Scientist: Which surface of the target, a gp53-like domain-containing protein from Enterobacteriaceae, does this nanobody cover? Here are the sequences.

Target: MSAFASGSGYQKLPGGYILQWGSANAGNSASTGISNTFPIPFPSGIIIITTGQIDPSYTSAQQPAAVGISSPTLTGFIAKSAAANTDAFNYLAIGY

Starting nanobody: EVQLVESGGGLVQAGGSLRLSCVASGITVEEHIMAWYRQPPGNERDWVATIDDDTLRYADSVKGRFTVSRDNAKNTLYLQMNSLEPEDTATYYCWDVDDDIWGQGTLVTVSS

A model of the two together, with the target as the first chain:
């Protein structure tokens, strides 16, 4: 069984919707963010992009840094983390 | 290598009709998400229409006037443009969305 490159992929859904997912990188808190690209472009629109943190070791005193999505386009988005370092995360997107 | 070649553009009077073709090689158009975009002079590319399996979507500005279709035997995507207006003047591009490959475009000029 082969994995997606960087764990990304897309699935055509009934009604002309497209589900896309992958791993992405967020720029640190001092940066302007890092650009991330969807597996394929969305043809005409995006409904939602949501993120998942990769931090299994958080505590009440050391919580995962927030990741913000900005500048979504049909081809991708910019992501920035509240963390001092570049931060990896997963995303799920739905569009058409 | 995927290649898309648009044709059928030209000069037409307002109220007229034109049919654009996009001949594809290196893919089967039926299996891909295909779209038409247009770029008016001095402007950004605007979405026109998408065909995705059995779903057709159109920009509001062209609904009821434009129809996207395909001929699988000829591996060709079509855009039928009716009731053309001067605002439809643009270079029209065929787009293979799955591969993110664009054609070179065909110019449509609608005179008043």
């Amino acid at each position: 069984m082969s994995a997606f490159a960087s764990g990304s992929g897309y699935q055509k859904l009934p009604g002309g919707y497209i589900l896309q997912w992958g791993s992405a990188n967020a720029g640190n808190s001092a940066s302007t963010g890092i650009s991330n690209t969807f597996p394929i472009p969305f043809p005409s629109g995006i409904i939602i992009i949501t993120t998942g943190q990769i931090d299994p070791s958080y505590t009440s005193a050391q919580q995962p840094a927030a990741v913000g999505i900005s500048s979504p386009t049909l081809t991708g988005f910019i992501a920035k983390s509240a963390a001092a370092n570049t931060d990896a995360f997963n995303y799920l997107a739905i569009g058409y | 290598e995927v290649q898309l070649v648009e044709s059928g553009g030209g000069l037409v009077q307002a109220g007229g009709s034109l049919r654009l073709s996009c001949v594809a090689s290196g893919i089967t158009v039926e299996e891909h998400i295909m779209a038409w975009y247009r770029q008016p002079p001095g402007n950004e590319r605007d979405w026109v229409a998408t065909i995705d399996d059995d779903t057709l979507r159109y920009a509001d500005s062209v609904k009821g006037r434009f129809t996207v279709s395909r001929d699988n035997a000829k591996n060709t995507l079509y855009l039928q443009m009716n009731s053309l207006e001067p605002e439809d003047t643009a270079t029209y591009y065929c787009w293979d969305v799955d591969d993110d490959i664009w054609g070179q475009g065909t110019l449509v000029t609608v005179s008043s």

Colleague: It covers a patch of strands and loops, with the target's Tyr10, Lys12, Gly15 and Gly16 on one stretch and its Pro41, Pro43 and Ser44 on another. Every structure and binding effect here is computed, not measured. Numbering runs sequentially along each chain, without an antibody scheme. All edits are in the binder, and each mutant is compared with the baseline, the best design so far.

Scientist: Take Glu31Asp + Asp52Tyr + Asp100Asn. Glu31 in CDR1 makes a backbone hydrogen bond to target Lys12, Asp52 in CDR2 grazes target Lys12 and Gly16, and Asp100 in CDR3 rests on target Pro41.

Colleague: Predicted binding is improved, and this becomes the baseline. Asp31 and Asn100 keep the old contacts, while Tyr52 packs against target Lys12 and Gly16 and hydrogen-bonds to the backbone of target Leu13. Fuller packing may help, but no single edit can take the credit.

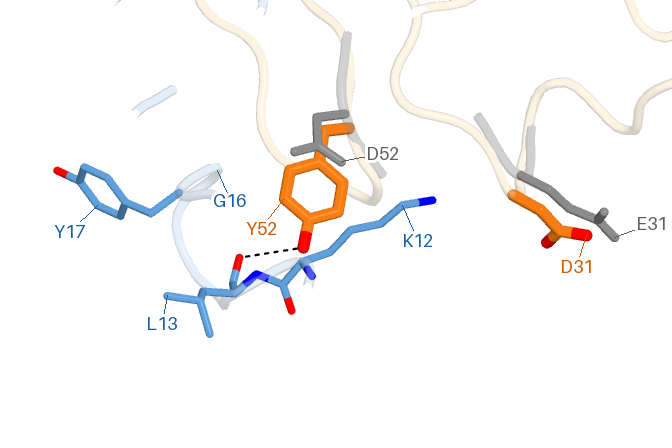
Asp52Tyr and Glu31Asp near target Lys12, Leu13 and Gly16, with old side chains gray, new ones orange and target residues blue. Here and below, any dashes link polar atoms that lie close in one sampled model; the text counts only contacts that most of the models share.

Scientist: What about Trp95Val? That CDR3 tryptophan lies against target Pro41 and Pro43.

Colleague: It gives a large predicted loss, with no reliable binding pose. Aromatic rings stack well on prolines, and valine is probably too small to span these.

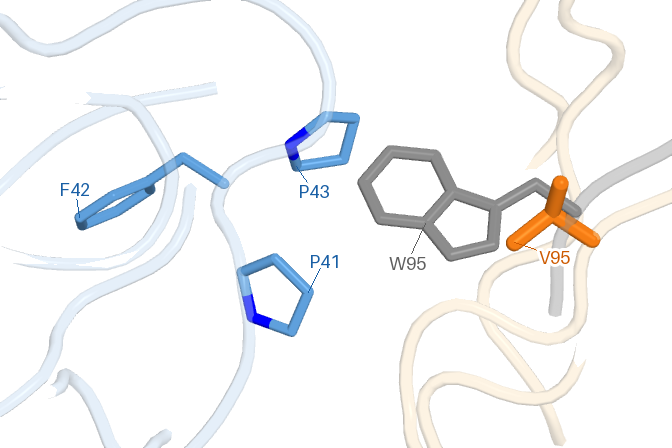
Trp95Val beside target Pro41, Phe42 and Pro43.

Scientist: And Thr55Tyr + Arg57His + Val97Phe? In CDR2, Thr55 covers target Gly15 and Gly16, while Arg57 bonds to the Gly15 backbone and touches target Tyr96. Val97 in CDR3 meets target Pro41 and Pro43.

Colleague: Predicted binding is sharply reduced, and the complex is too uncertain to read contacts from. Lost reach at 57 or crowding at 97 could be responsible, but the edits cannot be separated here.

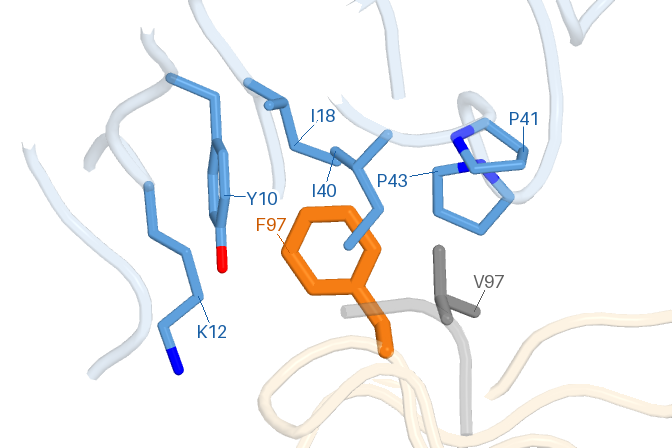
Val97Phe among target Ile40, Pro41 and Pro43.

Scientist: How does Trp95Leu + Asp98Val + Asn100Ile fare? Trp95 and Asn100 share target Pro41. Asp98 in CDR3 hydrogen-bonds to target Tyr10 and forms a salt bridge with target Lys12.

Colleague: That is a predicted loss, without a dependable pose. Aliphatic side chains offer neither an aromatic face nor polar bonds, and either absence might matter.

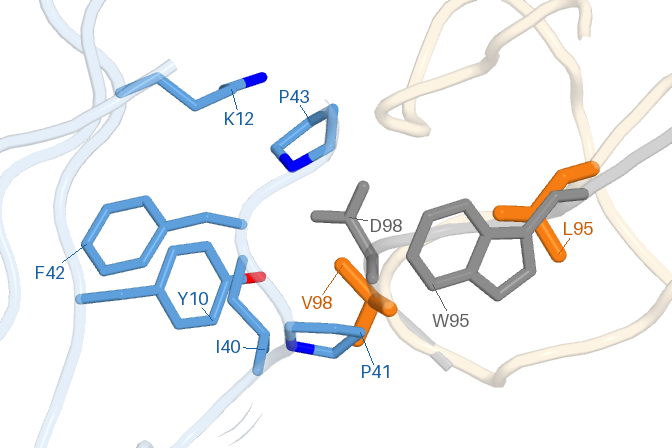
Asp98Val and Trp95Leu near target Tyr10, Lys12, Pro41 and Pro43.

Scientist: Consider Ile33Gln. This CDR1 isoleucine sits against target Lys12 and Ile18.

Colleague: Predicted binding is greatly reduced, and no clear pose emerges. The lysine's carbon chain and the target isoleucine form a greasy surface that probably suits a polar amide poorly.

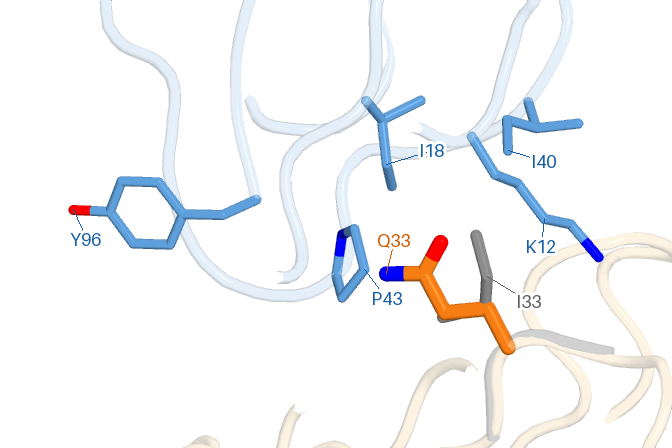
Ile33Gln overlaid on the baseline pose, near target Lys12, Ile18 and Pro43.

Scientist: What does Asn100Met do to the residue resting on target Pro41?

Colleague: It brings a large predicted loss and no trustworthy pose. The contacts don't explain this, since methionine could also pack on proline. Perhaps a short polar residue supports the shape of CDR3.

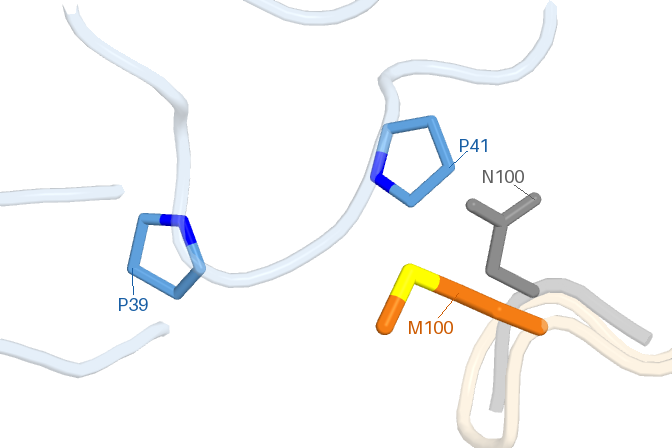
Asn100Met beside target Pro39 and Pro41.

Scientist: Then Asp98Glu, where the aspartate pairs with target Tyr10 and Lys12?

Colleague: A predicted gain, so Glu98 joins the baseline. It keeps the hydrogen bond and salt bridge and adds packing on target Lys12 and Ile40. The extra methylene seems to extend its reach while preserving the charge.

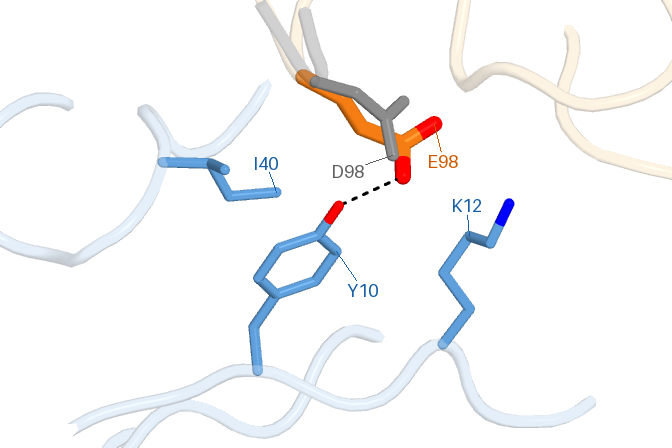
Asp98Glu with target Tyr10, Lys12 and Ile40.

Scientist: What happens with Tyr52Val? The tyrosine packs on target Lys12 and Gly16 and bonds to the backbone of target Lys12 and Leu13.

Colleague: Predicted binding is improved, and Val52 is carried forward. It retains the packing without those hydrogen bonds. The binder's Asp53 now packs and forms a salt bridge with target Lys12, while Glu98 loses its bridge. The smaller side chain may let CDR2 settle closer.

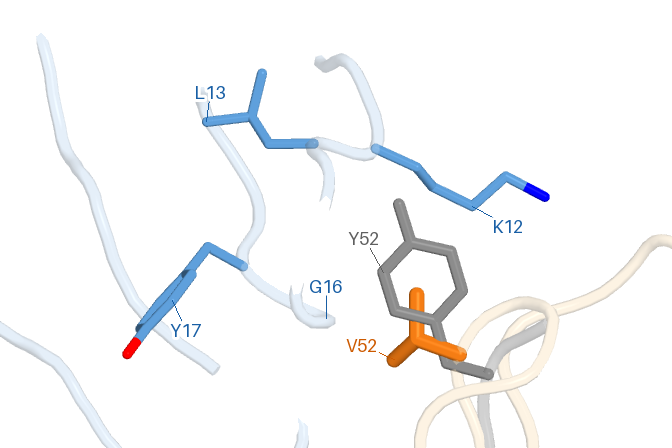
Tyr52Val near target Lys12, Leu13 and Gly16.

Scientist: Now Arg57Ala + Val97Phe + Asn100Asp. Arg57 bonds to target Gly15 and lies on target Tyr17 and Tyr96, while Val97 and Asn100 meet target Pro41.

Colleague: The predicted loss is large, with no convincing pose. Alanine cannot reach as arginine does, and phenylalanine may crowd the prolines, but neither is tested alone.

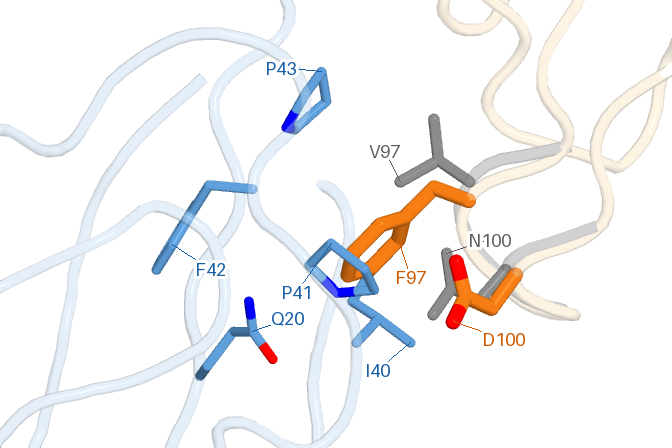
Val97Phe and Asn100Asp overlaid on the baseline pose, near target Ile40, Pro41 and Pro43.

Scientist: And Asp53Thr + Thr55Ile + Arg57His? These CDR2 residues respectively meet the target's Lys12, its glycines, and its Gly15, Tyr17 and Tyr96.

Colleague: Predicted binding is reduced. Thr53 only brushes target Lys12, which pairs with Glu98 again, and Ile55 still covers the glycines. His57 keeps the backbone bond and touches target Gly16, but leaves both tyrosines, which may be the cost.

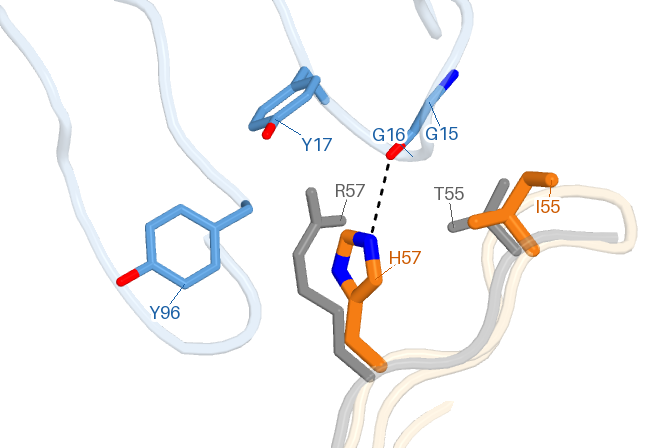
Arg57His and Thr55Ile near target Gly15, Gly16, Tyr17 and Tyr96.

Scientist: How about Asp53Glu + Arg57Asp + Val97Thr? Asp53 pairs with target Lys12, Arg57 lies on the target tyrosines, and Val97 on the prolines.

Colleague: Predicted binding is heavily reduced, leaving the pose unresolved. A short acid is a poor substitute for arginine against aromatic rings, and threonine brings a hydroxyl to a nonpolar contact. Either could contribute.

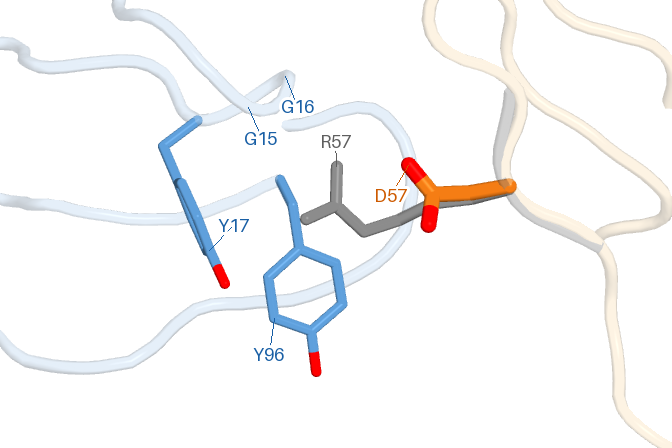
Arg57Asp overlaid on the baseline pose, near target Gly15, Tyr17 and Tyr96.

Scientist: Take Val52Gly + Asp53Arg + Glu98Val. Val52 and Asp53 touch target Lys12, and Glu98 touches target Tyr10 and Ile40.

Colleague: This mutant shows a large predicted loss and no reliable pose. It removes a packing side chain, puts positive charge near the lysine and gives up the bond to Tyr10, so the cause may be shared.

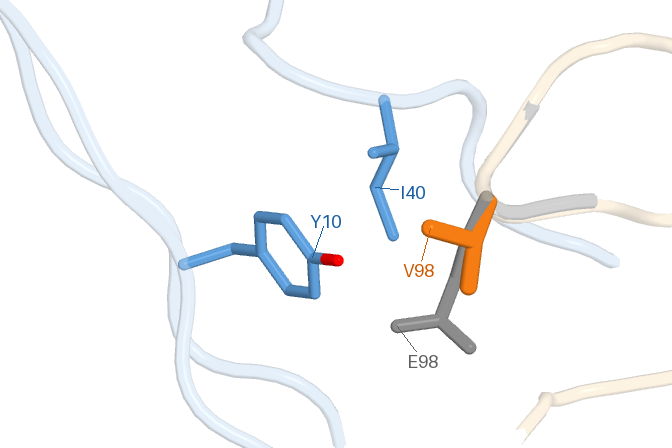
Glu98Val overlaid on the baseline pose, beside target Tyr10 and Ile40.

Scientist: What of His32Asn, at a CDR1 residue with no lasting target contact?

Colleague: Predicted binding is essentially unchanged, and the baseline keeps histidine. Asn32 also stays clear of the target, which likely explains the tolerance.

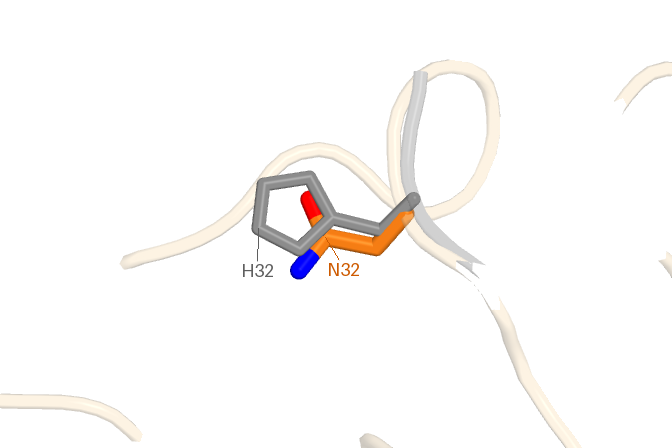
His32Asn, with no target residue close enough to draw.

Scientist: And Thr55Tyr alone, over target Gly15 and Gly16?

Colleague: Predicted binding stays about the same, so Thr55 remains. Tyrosine adds contact with target Pro14 to no evident benefit. That suggests the edits at 57 or 97 drove the earlier loss with Thr55Tyr + Arg57His + Val97Phe, though the baseline has changed since.

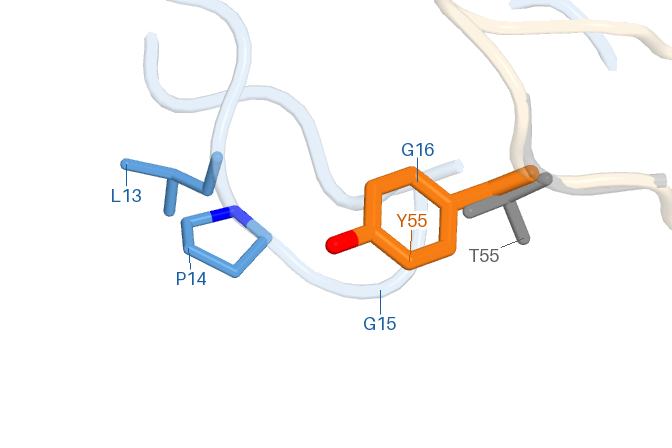
Thr55Tyr near target Pro14, Gly15 and Gly16.

Scientist: What about Arg57Leu, at the arginine touching target Gly15, Tyr17 and Tyr96?

Colleague: A large predicted loss, with no well-defined pose. This isolates position 57. Hydrophobic bulk seems insufficient, and arginine probably fits because it can both donate a hydrogen bond and reach across the tyrosines.

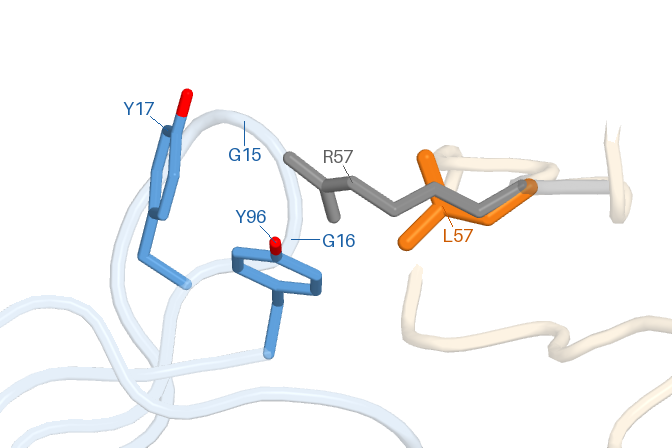
Arg57Leu overlaid on the baseline pose, near target Gly15, Tyr17 and Tyr96.

Scientist: Consider Asp31Ile + Ile33Trp + Asp53Tyr. All three original residues contact target Lys12, and Ile33 also meets target Ile18.

Colleague: Predicted binding is strongly reduced, and the placement becomes uncertain. The added bulk may overcrowd the lysine, and nearby negative charge is removed too.

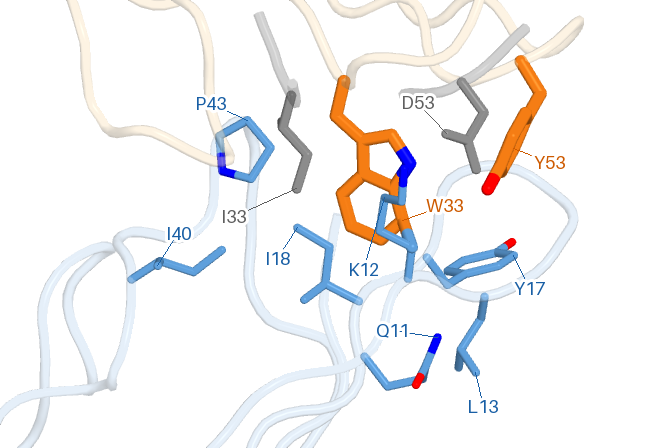
Ile33Trp and Asp53Tyr around target Lys12 and Ile18.

Scientist: And Asp53Thr by itself, at the salt bridge to target Lys12?

Colleague: Predicted binding is about unchanged, and Asp53 stays. Threonine hardly reaches the lysine, but Glu98 resumes its salt bridge, apparently compensating. The loss with Asp53Thr + Thr55Ile + Arg57His therefore more likely comes from 55 or 57.

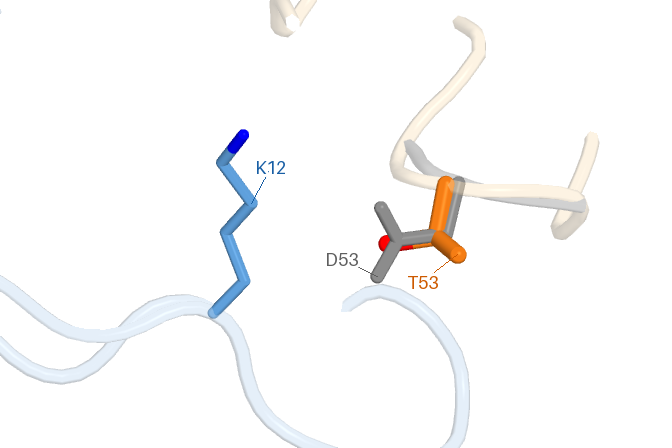
Asp53Thr beside target Lys12.

Scientist: How does Ile33Phe do against target Lys12 and Ile18, where the isoleucine packs?

Colleague: It is a large predicted loss. Phe33 keeps those contacts and adds target Ile40, but the backbone bond from the binder's Asp31 to target Lys12 disappears. The ring may push CDR1 out of place, so size seems to matter here as well as hydrophobicity.

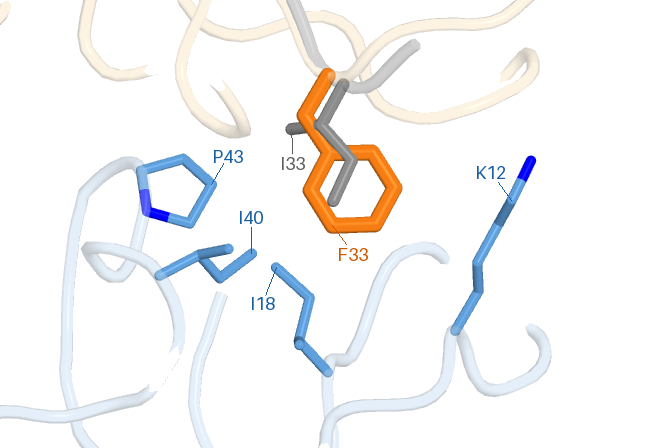
Ile33Phe among target Lys12, Ile18, Ile40 and Pro43.

Scientist: What about Val52Tyr + Thr55Tyr + Glu98Asp? Val52 packs on target Lys12 and Gly16, Thr55 on the glycines, and Glu98 on target Tyr10 and Ile40.

Colleague: Predicted binding is reduced. Tyr52 bonds to the backbone of target Leu13 and Tyr17, and Tyr55 reaches target Pro14. However, Asp98 misses target Ile40 and Asp53 stops packing on target Lys12. Since Thr55Tyr alone is neutral, undoing the two earlier gains is the likely cause.

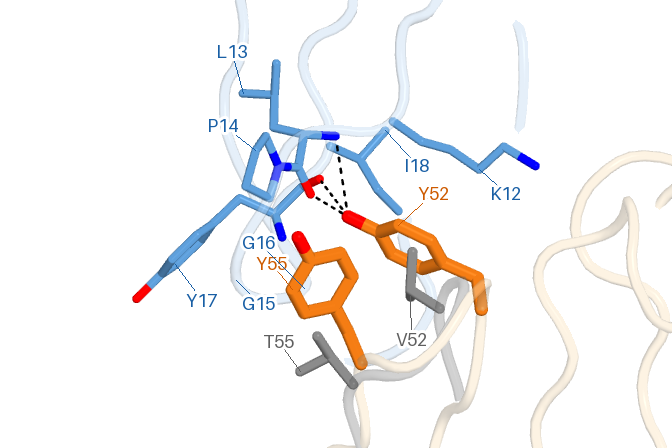
Val52Tyr and Thr55Tyr along target Lys12 through Ile18.

Scientist: Which design is best overall?

Colleague: The one carrying Glu31Asp + Asp52Val + Asp98Glu + Asp100Asn. Its predicted binding is greatly improved over the start, and the modelled interface is moderately confident.

Final nanobody: EVQLVESGGGLVQAGGSLRLSCVASGITVEDHIMAWYRQPPGNERDWVATIVDDTLRYADSVKGRFTVSRDNAKNTLYLQMNSLEPEDTATYYCWDVEDNIWGQGTLVTVSS

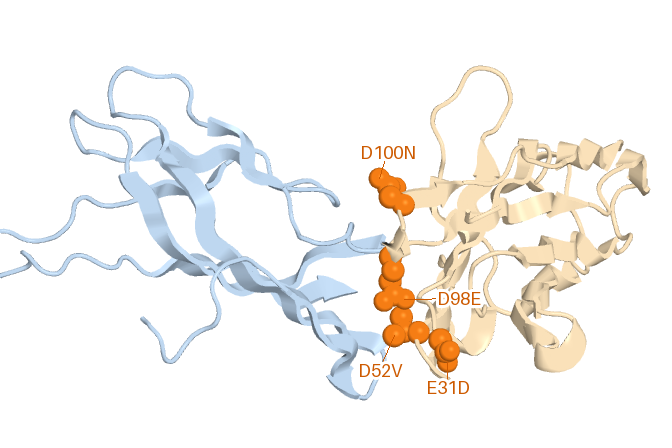
The whole final complex, target pale blue and binder pale orange, with side chains that differ from the start as orange spheres.

Scientist: So what does this target want from a binder?

Colleague: The predictions favor a broad aromatic, Trp95, on the target's Pro41 and Pro43, and a long hydrogen-bond donor, Arg57, at its Gly15, Tyr17 and Tyr96. Around target Lys12 they favor compact nonpolar residues, Ile33 and Val52, the backbone bond from position 31, and an acidic partner, either Asp53 or Glu98. Glu98 also has the length to meet both target Tyr10 and Ile40.

Position 100 appears to prefer a short polar residue. Val97 is best retained, though it is never edited alone, and the binder's Tyr37, Trp47 and Thr50 support the interface at target Pro43 and Ser44 without being tested. Positions 32, 53 and 55 tolerate the single edits tried. The predictions argue against shrinking Trp95, replacing Arg57, putting methionine at 100, or placing a polar or aromatic side chain at 33, even one that touches more of the target.